The surface covered by this antibody Fv lies on ribosomal protein S18-alanine N-acetyltransferase from Kallipyga, and takes in helical segments, several strands and two loops rich in aromatic residues. All structures and outcomes described here come from a predictive model rather than from measurement, and real binding may differ.

Target sequence: MITGDRAIPGPILVQTRIRPMVREDLDRVLAIERQSFPYPWNRAFFEEELVENGRTTCLVSVYQGKVVGYYTAWHVAGESSLNKIGVDPDFRGQGIGSRLVEDFLASSFGRGSEDCFLEVAVNNVPALSLYEKFGFEKVGIRRNYYAQTGLDAYVMRKKRKEEA

Starting design: VH: QVQLEQSGAEVKKPGSSVKVSCKASGPSFISYPISWVRQAPGQGLEWMGRIDPEYDITNYAQKFQGRVTFTADKSTATSYMELRSLKSEDTAVYYCARARPSGKSYSLDVWGLGTTVTVSS VL: DIVMTQSPLSLPVIPGEPASISCRSSQSLFVFGGMHGVDWYLQKPGQSPQLLIYLADLRYSGVPDRFSGSGSGTDFTLTISRVEAEDVGVYYCLQSLLYTPDTFGGGTKLEIK

In silico complex, binder last:
Amino acid sequence: MITGDRAIPGPILVQTRIRPMVREDLDRVLAIERQSFPYPWNRAFFEEELVENGRTTCLVSVYQGKVVGYYTAWHVAGESSLNKIGVDPDFRGQGIGSRLVEDFLASSFGRGSEDCFLEVAVNNVPALSLYEKFGFEKVGIRRNYYAQTGLDAYVMRKKRKEEA
Amino acid sequence: QVQLEQSGAEVKKPGSSVKVSCKASGPSFISYPISWVRQAPGQGLEWMGRIDPEYDITNYAQKFQGRVTFTADKSTATSYMELRSLKSEDTAVYYCARARPSGKSYSLDVWGLGTTVTVSS
Amino acid sequence: DIVMTQSPLSLPVIPGEPASISCRSSQSLFVFGGMHGVDWYLQKPGQSPQLLIYLADLRYSGVPDRFSGSGSGTDFTLTISRVEAEDVGVYYCLQSLLYTPDTFGGGTKLEIK
Repeated sequence: MITGDRAIPGPILVQTRIRPMVREDLDRVLAIERQSFPYPWNRAFFEEELVENGRTTCLVSVYQGKVVGYYTAWHVAGESSLNKIGVDPDFRGQGIGSRLVEDFLASSFGRGSEDCFLEVAVNNVPALSLYEKFGFEKVGIRRNYYAQTGLDAYVMRKKRKEEA
Repeated sequence: QVQLEQSGAEVKKPGSSVKVSCKASGPSFISYPISWVRQAPGQGLEWMGRIDPEYDITNYAQKFQGRVTFTADKSTATSYMELRSLKSEDTAVYYCARARPSGKSYSLDVWGLGTTVTVSS
Repeated sequence: DIVMTQSPLSLPVIPGEPASISCRSSQSLFVFGGMHGVDWYLQKPGQSPQLLIYLADLRYSGVPDRFSGSGSGTDFTLTISRVEAEDVGVYYCLQSLLYTPDTFGGGTKLEIK
């Protein structure tokens, strides 16, 4: 789960780096995941995303040697999907989530994707605000997508923009 | 290759309970979720639910909510399905299957051989 | 729950000929990139089900290339380009989206004439 971004980057954001996720990161990634989501991905999800197959992106955001955020994405047939994104609760509100979304979009469009997709729970107002700020638009609803809570998910899409 | 070994056949009276085990064997560092699927004689497949043993999170099909309990023991790589208040309609083969993630989907890529449960008076 | 409707119920075929099995969902199973949350399984007589196709059109490891999946939105097809005797059994589609309850189609029994 990610929260809204600040306009002015703080000292922590300036000192963070994004790098490929490796299997050794997973204990830390799972710790963040468990704290952030009611239905967290388990290790098997992340292990499956780390299998090299030419279509996956798995990255972490690192501050002073510590993983503080992550995302996974798939790229297929000129489209990209943000499958999971998380930020350590102790590091939220400092732009880490925004930088991860920015990286996802830049990487996806740099690969030649025409569209980027994600799902977000209809009650996740902070994430909705962030995605709308990045130009994602609601294009559909998956009814009862989160079956245990009965919550719907919005399907959101951002199209590739023409360069100015 | 992962294999799923299920406990043996059971004959039960109406009103009793049954507990079926499903043990994963073979090389694995990963605790995958386990789905439970049943098949009554001459009928199709019916999904009962899934357990994520890493977090002990369960998801039950609405039809079975309140009558079924899934548990897991990570130390023995064994999952269990207990169905209570058995009726003759519960006579079926009960399968466990490994739920392999594929981004935004699960696929049941490894299946146990099934456990026949017969409910008769 | 998402309802999966399979047809036909029974499909007699002559070996060497093609076969097609249809599955329709009560709501769109689209994910992205042409992928959809639908699996196909075969249960041979006396055996456990086995995975054939996942995400509507991806062949599972070890599955012969005569099996293929297609479809979009709510309409999905499993195609066997040339049926062999070992293909006999009951075929099931499954809705497989991550957070929803899984739901199977009713099954299609493939038989040799």

Numbering runs sequentially along each chain and follows no antibody scheme. Binder residues are labelled heavy or light. Each step is built on and compared with the reference, the best design up to that point.

## Step 1: heavy S31->D

Benchmarked against the starting design, the heavy S31->D variant ranks about equally for predicted binding. The serine, in CDR-H1, only grazes target N42 and A44, and the aspartate grazes N42 alone. The new charge finds no partner, and a salt bridge that appears between heavy E54 and target R34 brings no evident benefit. The reference is unchanged.

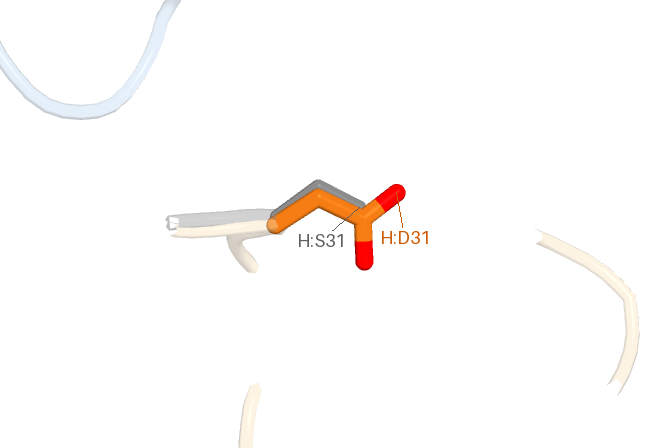
Heavy S31->D, with the old side chain in gray and the new one in orange; target residues, blue in the close-ups, are too distant to be drawn here. Only one of the repeated predictions is pictured each time, with dashes for its possible hydrogen bonds; some don't hold up in repeat predictions, and the text doesn't count them.

## Step 2: heavy D52->Y + heavy Y106->H + light F30->L

In this binder, heavy D52->Y + heavy Y106->H + light F30->L sharply reduces predicted binding. Heavy D52, in CDR-H2, packs against target N42 and hydrogen-bonds to it, whereas the bulkier tyrosine gives up both interactions and rests on target F45. In CDR-H3, heavy Y106 packs against that same F45, which the histidine hardly reaches. Light L30, in CDR-L1, retains the backbone hydrogen bond to target R142. The disturbance around N42 and F45 is a plausible cause, although no single edit can be blamed. The set is discarded.

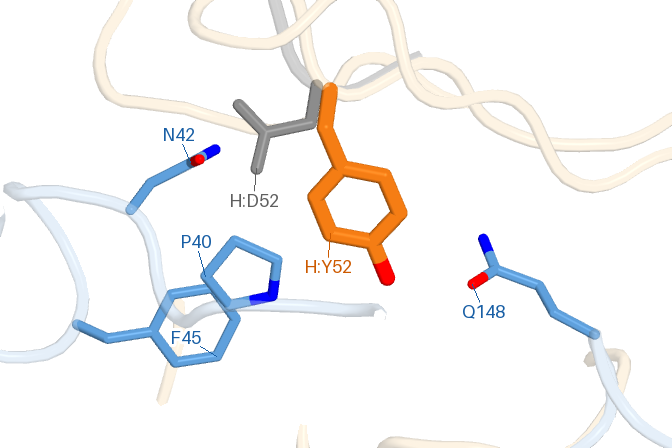
Heavy D52->Y with target P40, N42, F45 and Q148.

## Step 3: light L97->F

When light L97->F is introduced, the complex with the target is predicted to be tighter. The leucine, in CDR-L3, makes only slight contact with target R142, while the phenylalanine packs against both R142 and Y145. A flat ring suits the long arm of an arginine and the ring of a tyrosine, so it probably fills space that leucine leaves open. Light T100 also trades its packing on target Y145 for a hydrogen bond to that residue's backbone. This variant becomes the reference.

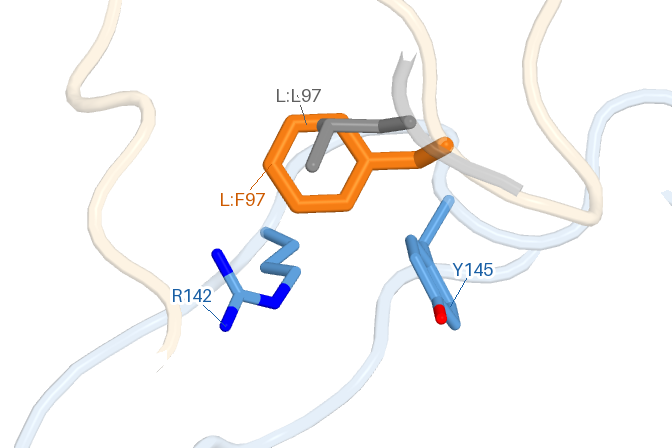
Light L97->F with target R142 and Y145.

## Step 4: light F32->P

Against the new reference, the light F32->P variant ranks lower for predicted binding. Light F32, in CDR-L1, spreads across a patch formed by target W74, V76, E79, S80, S81 and F117. Proline keeps only the contact with F117. Its small ring apparently cannot cover this broad surface, and it may also constrain the loop. The phenylalanine stays.

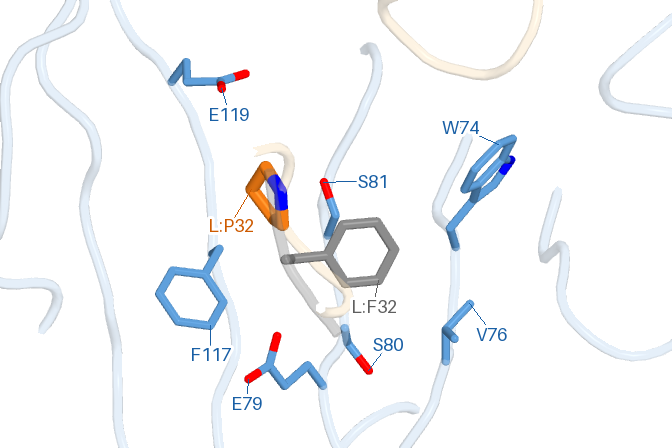
Light F32->P with target W74, V76, E79, S80, S81, F117 and E119.

## Step 5: heavy D52->Y + heavy E54->H + light F30->P

The combination heavy D52->Y + heavy E54->H + light F30->P greatly reduces predicted binding. In the reference, heavy D52 and E54 both engage target N42, and light F30 packs on target F117 while its backbone bonds to R142. The variant cannot be placed reliably on the target, so its new contacts are unknown. Removing two acidic partners of N42 and stiffening CDR-L1 could each contribute. None of these edits is kept.

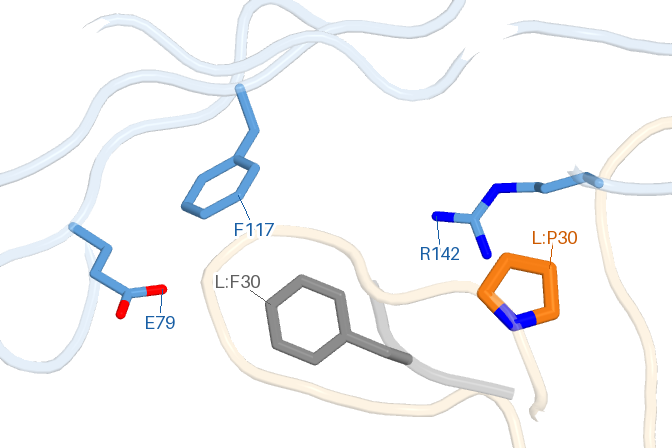
Light F30->P, with the variant laid onto the earlier design's pose, beside target E79, F117 and R142.

## Step 6: heavy Y32->W + light F32->I + light F97->W

With heavy Y32->W + light F32->I + light F97->W, the modelled complex is about as tight as before. In CDR-H1, heavy W32 preserves the tyrosine's packing on target A44 and E48 but loses its hydrogen bond to E48. Light I32 covers the patch around target W74 except for F117, and light W97 still packs on target R142 and Y145. These sites seem to accept other sizeable hydrophobic side chains, though gains and losses may be cancelling. The reference stands.

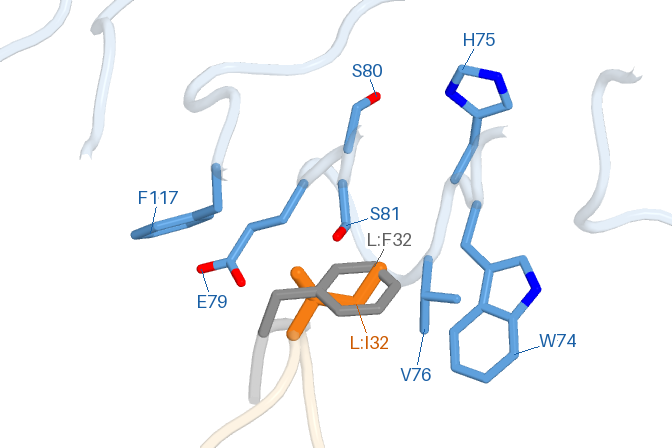
Light F32->I with target W74, H75, V76, E79, S80, S81 and F117.

## Step 7: light F32->L + light G33->N + light F97->E

Compared with the reference, the light F32->L + light G33->N + light F97->E variant ranks far lower for predicted binding. Light L32 holds on to target W74, E79 and S81 but lets go of V76, S80 and F117. Light N33 keeps the glycine's backbone hydrogen bond to target E79 and adds packing there. Light E97 forms a salt bridge with target R142 in place of the ring's packing on R142 and Y145. The charge pair does not rescue the set, perhaps because nonpolar coverage shrinks at two sites at once. The edits are dropped.

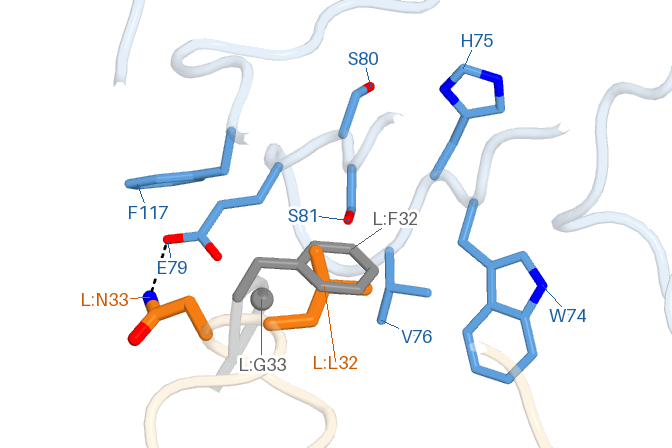
Light F32->L + light G33->N with target W74, H75, V76, E79, S80, S81 and F117.

## Step 8: heavy D52->Y + heavy Y106->E + light F97->L

Here, heavy D52->Y + heavy Y106->E + light F97->L strongly reduces predicted binding. The original residues engage target N42, F45 and the R142/Y145 pair, respectively, and none of the replacements maintains a stable contact. The binder shifts on the target, and heavy Y32 loses its hydrogen bond to target E48. Glutamate is a poor match for a phenyl ring, and the leucine undoes step 3, so several losses probably add up. The reference is retained.

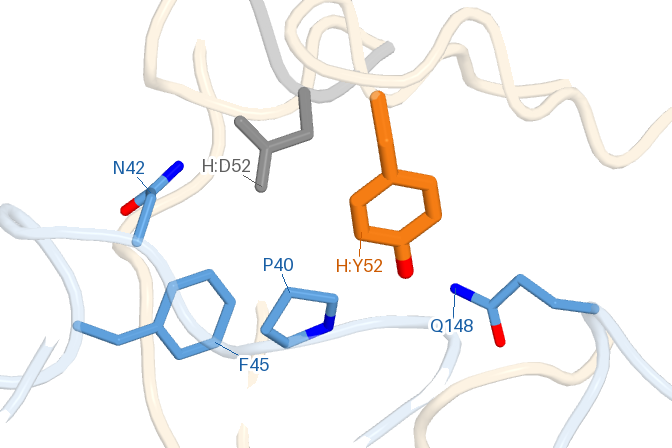
Heavy D52->Y with target P40, N42, F45 and Q148.

## Step 9: light F30->Y

When light F30->Y is introduced, the complex is predicted to be weaker. The backbone hydrogen bond to target R142 survives, but the tyrosine no longer packs on target F117, and nearby light F32 loses contact with F117 too. The added hydroxyl may fit poorly beside this nonpolar residue and nudge the loop away. The edit is not carried forward.

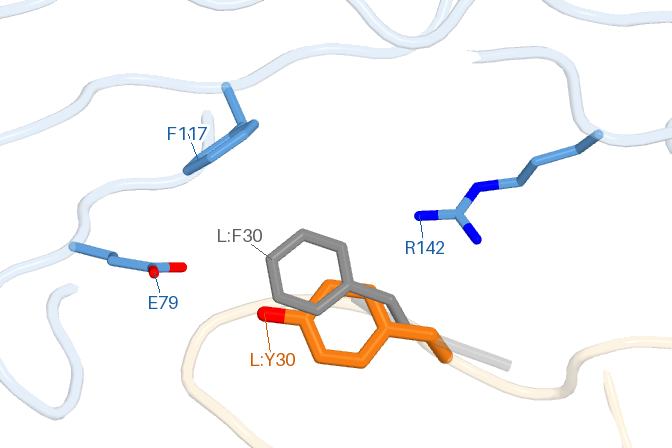
Light F30->Y with target E79, F117 and R142.

## Step 10: heavy S31->D

Tested on the reference that now carries light F97, the heavy S31->D variant again ranks about equally for predicted binding. In this background, serine and aspartate both hydrogen-bond to target N42 through their own backbone. Such a bond needs no particular side chain, which is consistent with the neutral result. The serine remains.

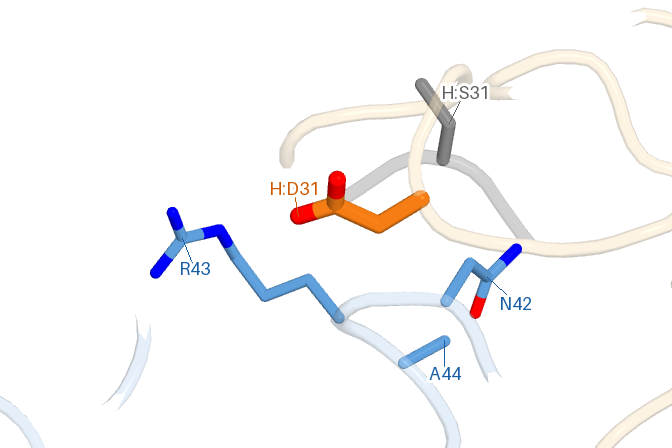
Heavy S31->D with target N42, R43 and A44.

## Step 11: heavy Y55->F

In this binder, heavy Y55->F reduces predicted binding. The CDR-H2 tyrosine packs on target R34, P40, W41 and N42 and hydrogen-bonds to the backbone of W41. Phenylalanine keeps most of that packing and reaches target L30, but loses both interactions with W41. Since the two residues differ only by a hydroxyl, that group probably anchors the ring to the target loop. The tyrosine is kept.

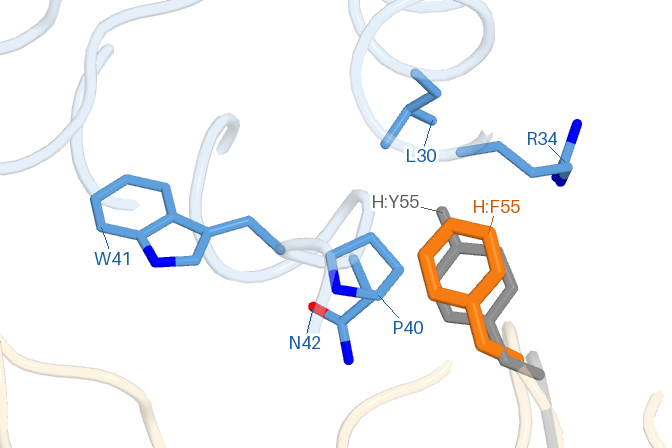
Heavy Y55->F with target L30, R34, P40, W41 and N42.

## Step 12: heavy I30->T

With heavy I30->T, the predicted strength of the complex is essentially no different. The isoleucine, in CDR-H1, packs on target A44 and E47, while the smaller, more polar threonine makes no persistent contact. That packing therefore seems to contribute little. The reference does not change.

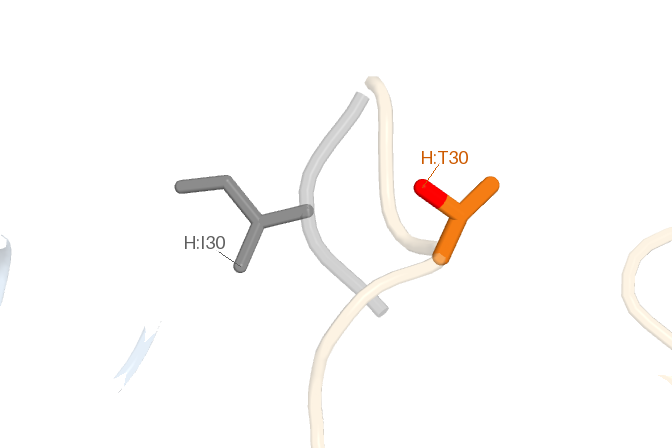
Heavy I30->T, with the old binder laid onto the new pose and no target residue near enough to be drawn.

## Step 13: heavy D52->Y + heavy Y55->A + heavy S102->Y

Benchmarked against the reference, the heavy D52->Y + heavy Y55->A + heavy S102->Y variant ranks much lower for predicted binding. Heavy Y52 only brushes target N42, without the aspartate's hydrogen bond, and heavy A55 loses the tyrosine's hold on target R34, P40, W41 and N42. In CDR-H3, heavy Y102 has no more than the serine's faint contact with target W74. CDR-H2 thus surrenders much of its grip on one target loop, which likely explains the drop. The set is discarded.

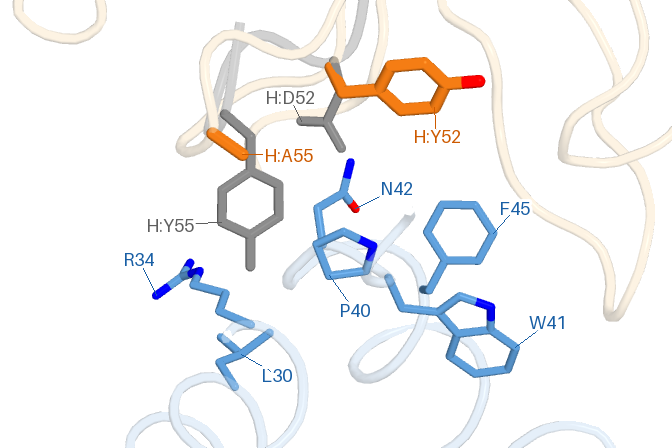
Heavy Y55->A + heavy D52->Y with target L30, R34, P40, W41, N42 and F45.

## Step 14: light L29->W

The edit light L29->W reduces predicted binding. The CDR-L1 leucine scarcely meets target R142, and the tryptophan gains a backbone hydrogen bond to it. However, light F30 loses its own bond to R142, and light F32 comes off target W74. The large indole appears to rearrange the loop at its neighbours' expense. The leucine stays.

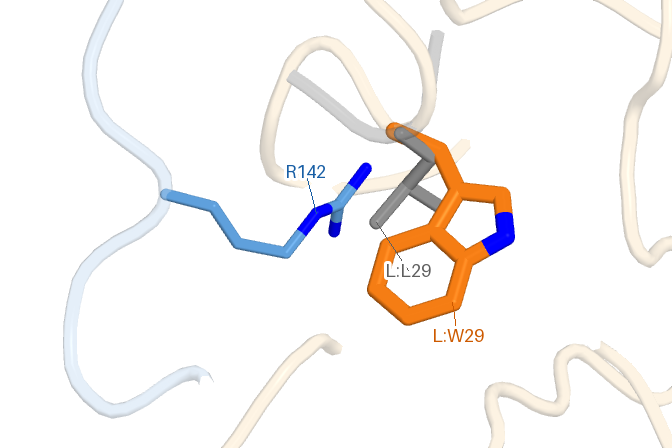
Light L29->W with target R142.

## Step 15: heavy P33->D + light V31->F + light P101->L

When heavy P33->D + light V31->F + light P101->L is introduced, the complex is predicted to be tighter. Heavy P33, in CDR-H1, only skims target N42 and F45, whereas the aspartate hydrogen-bonds to N42. Light F31, in CDR-L1, lightly touches target E119 as well as the R142 that valine grazed. Light L101, in CDR-L3, packs on target A147 as the proline did. Elsewhere, heavy N59 gains a hydrogen bond to target Q148. A carboxylate is a good partner for an asparagine amide, but the gain cannot be assigned to any one edit. All three are carried forward.

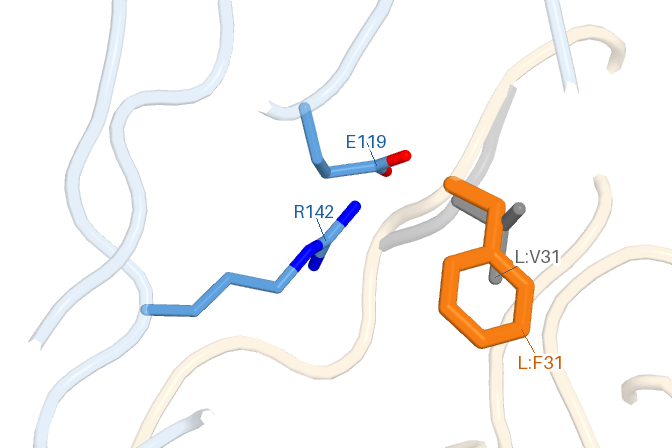
Light V31->F with target E119 and R142.

## The resulting design

The best design overall carries heavy P33->D + light V31->F + light L97->F + light P101->L. It ranks far above the starting design for predicted binding, and its interface is modelled with confidence.

Final design: VH: QVQLEQSGAEVKKPGSSVKVSCKASGPSFISYDISWVRQAPGQGLEWMGRIDPEYDITNYAQKFQGRVTFTADKSTATSYMELRSLKSEDTAVYYCARARPSGKSYSLDVWGLGTTVTVSS VL: DIVMTQSPLSLPVIPGEPASISCRSSQSLFFFGGMHGVDWYLQKPGQSPQLLIYLADLRYSGVPDRFSGSGSGTDFTLTISRVEAEDVGVYYCLQSFLYTLDTFGGGTKLEIK

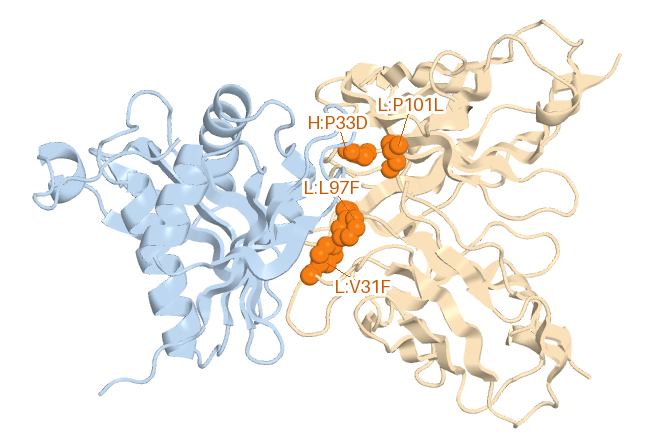
The whole final complex, with the target in pale blue, the binder in pale orange and side chains that differ from the start as orange spheres.

## What this target wants

On the heavy chain, the predictions favor compact hydrogen-bonding residues around target N42, here D33 and D52, and a tyrosine at 55 to bond to the target W41 backbone. Heavy Y106 covers target F45, and heavy 30 and 31 tolerate the polar replacements tried. Salt bridges from heavy R100 to target E48 and heavy K104 to target E119 are present in the final model but untested by any edit.

On the light chain, the predictions favor an aromatic ring at 97 against target R142 and Y145, a sizeable hydrophobic residue at 32 over the target W74 patch, and phenylalanine at 30 beside target F117. Light Y99, also untested, packs on target Y39, Y145 and Y146.

The predictions disfavor proline at light 32, tyrosine at light 30, tryptophan at light 29 and loss of the heavy Y55 hydroxyl. Every variant with tyrosine at heavy 52 fares far worse, as does the one with glutamate at light 97, although neither edit is tested alone.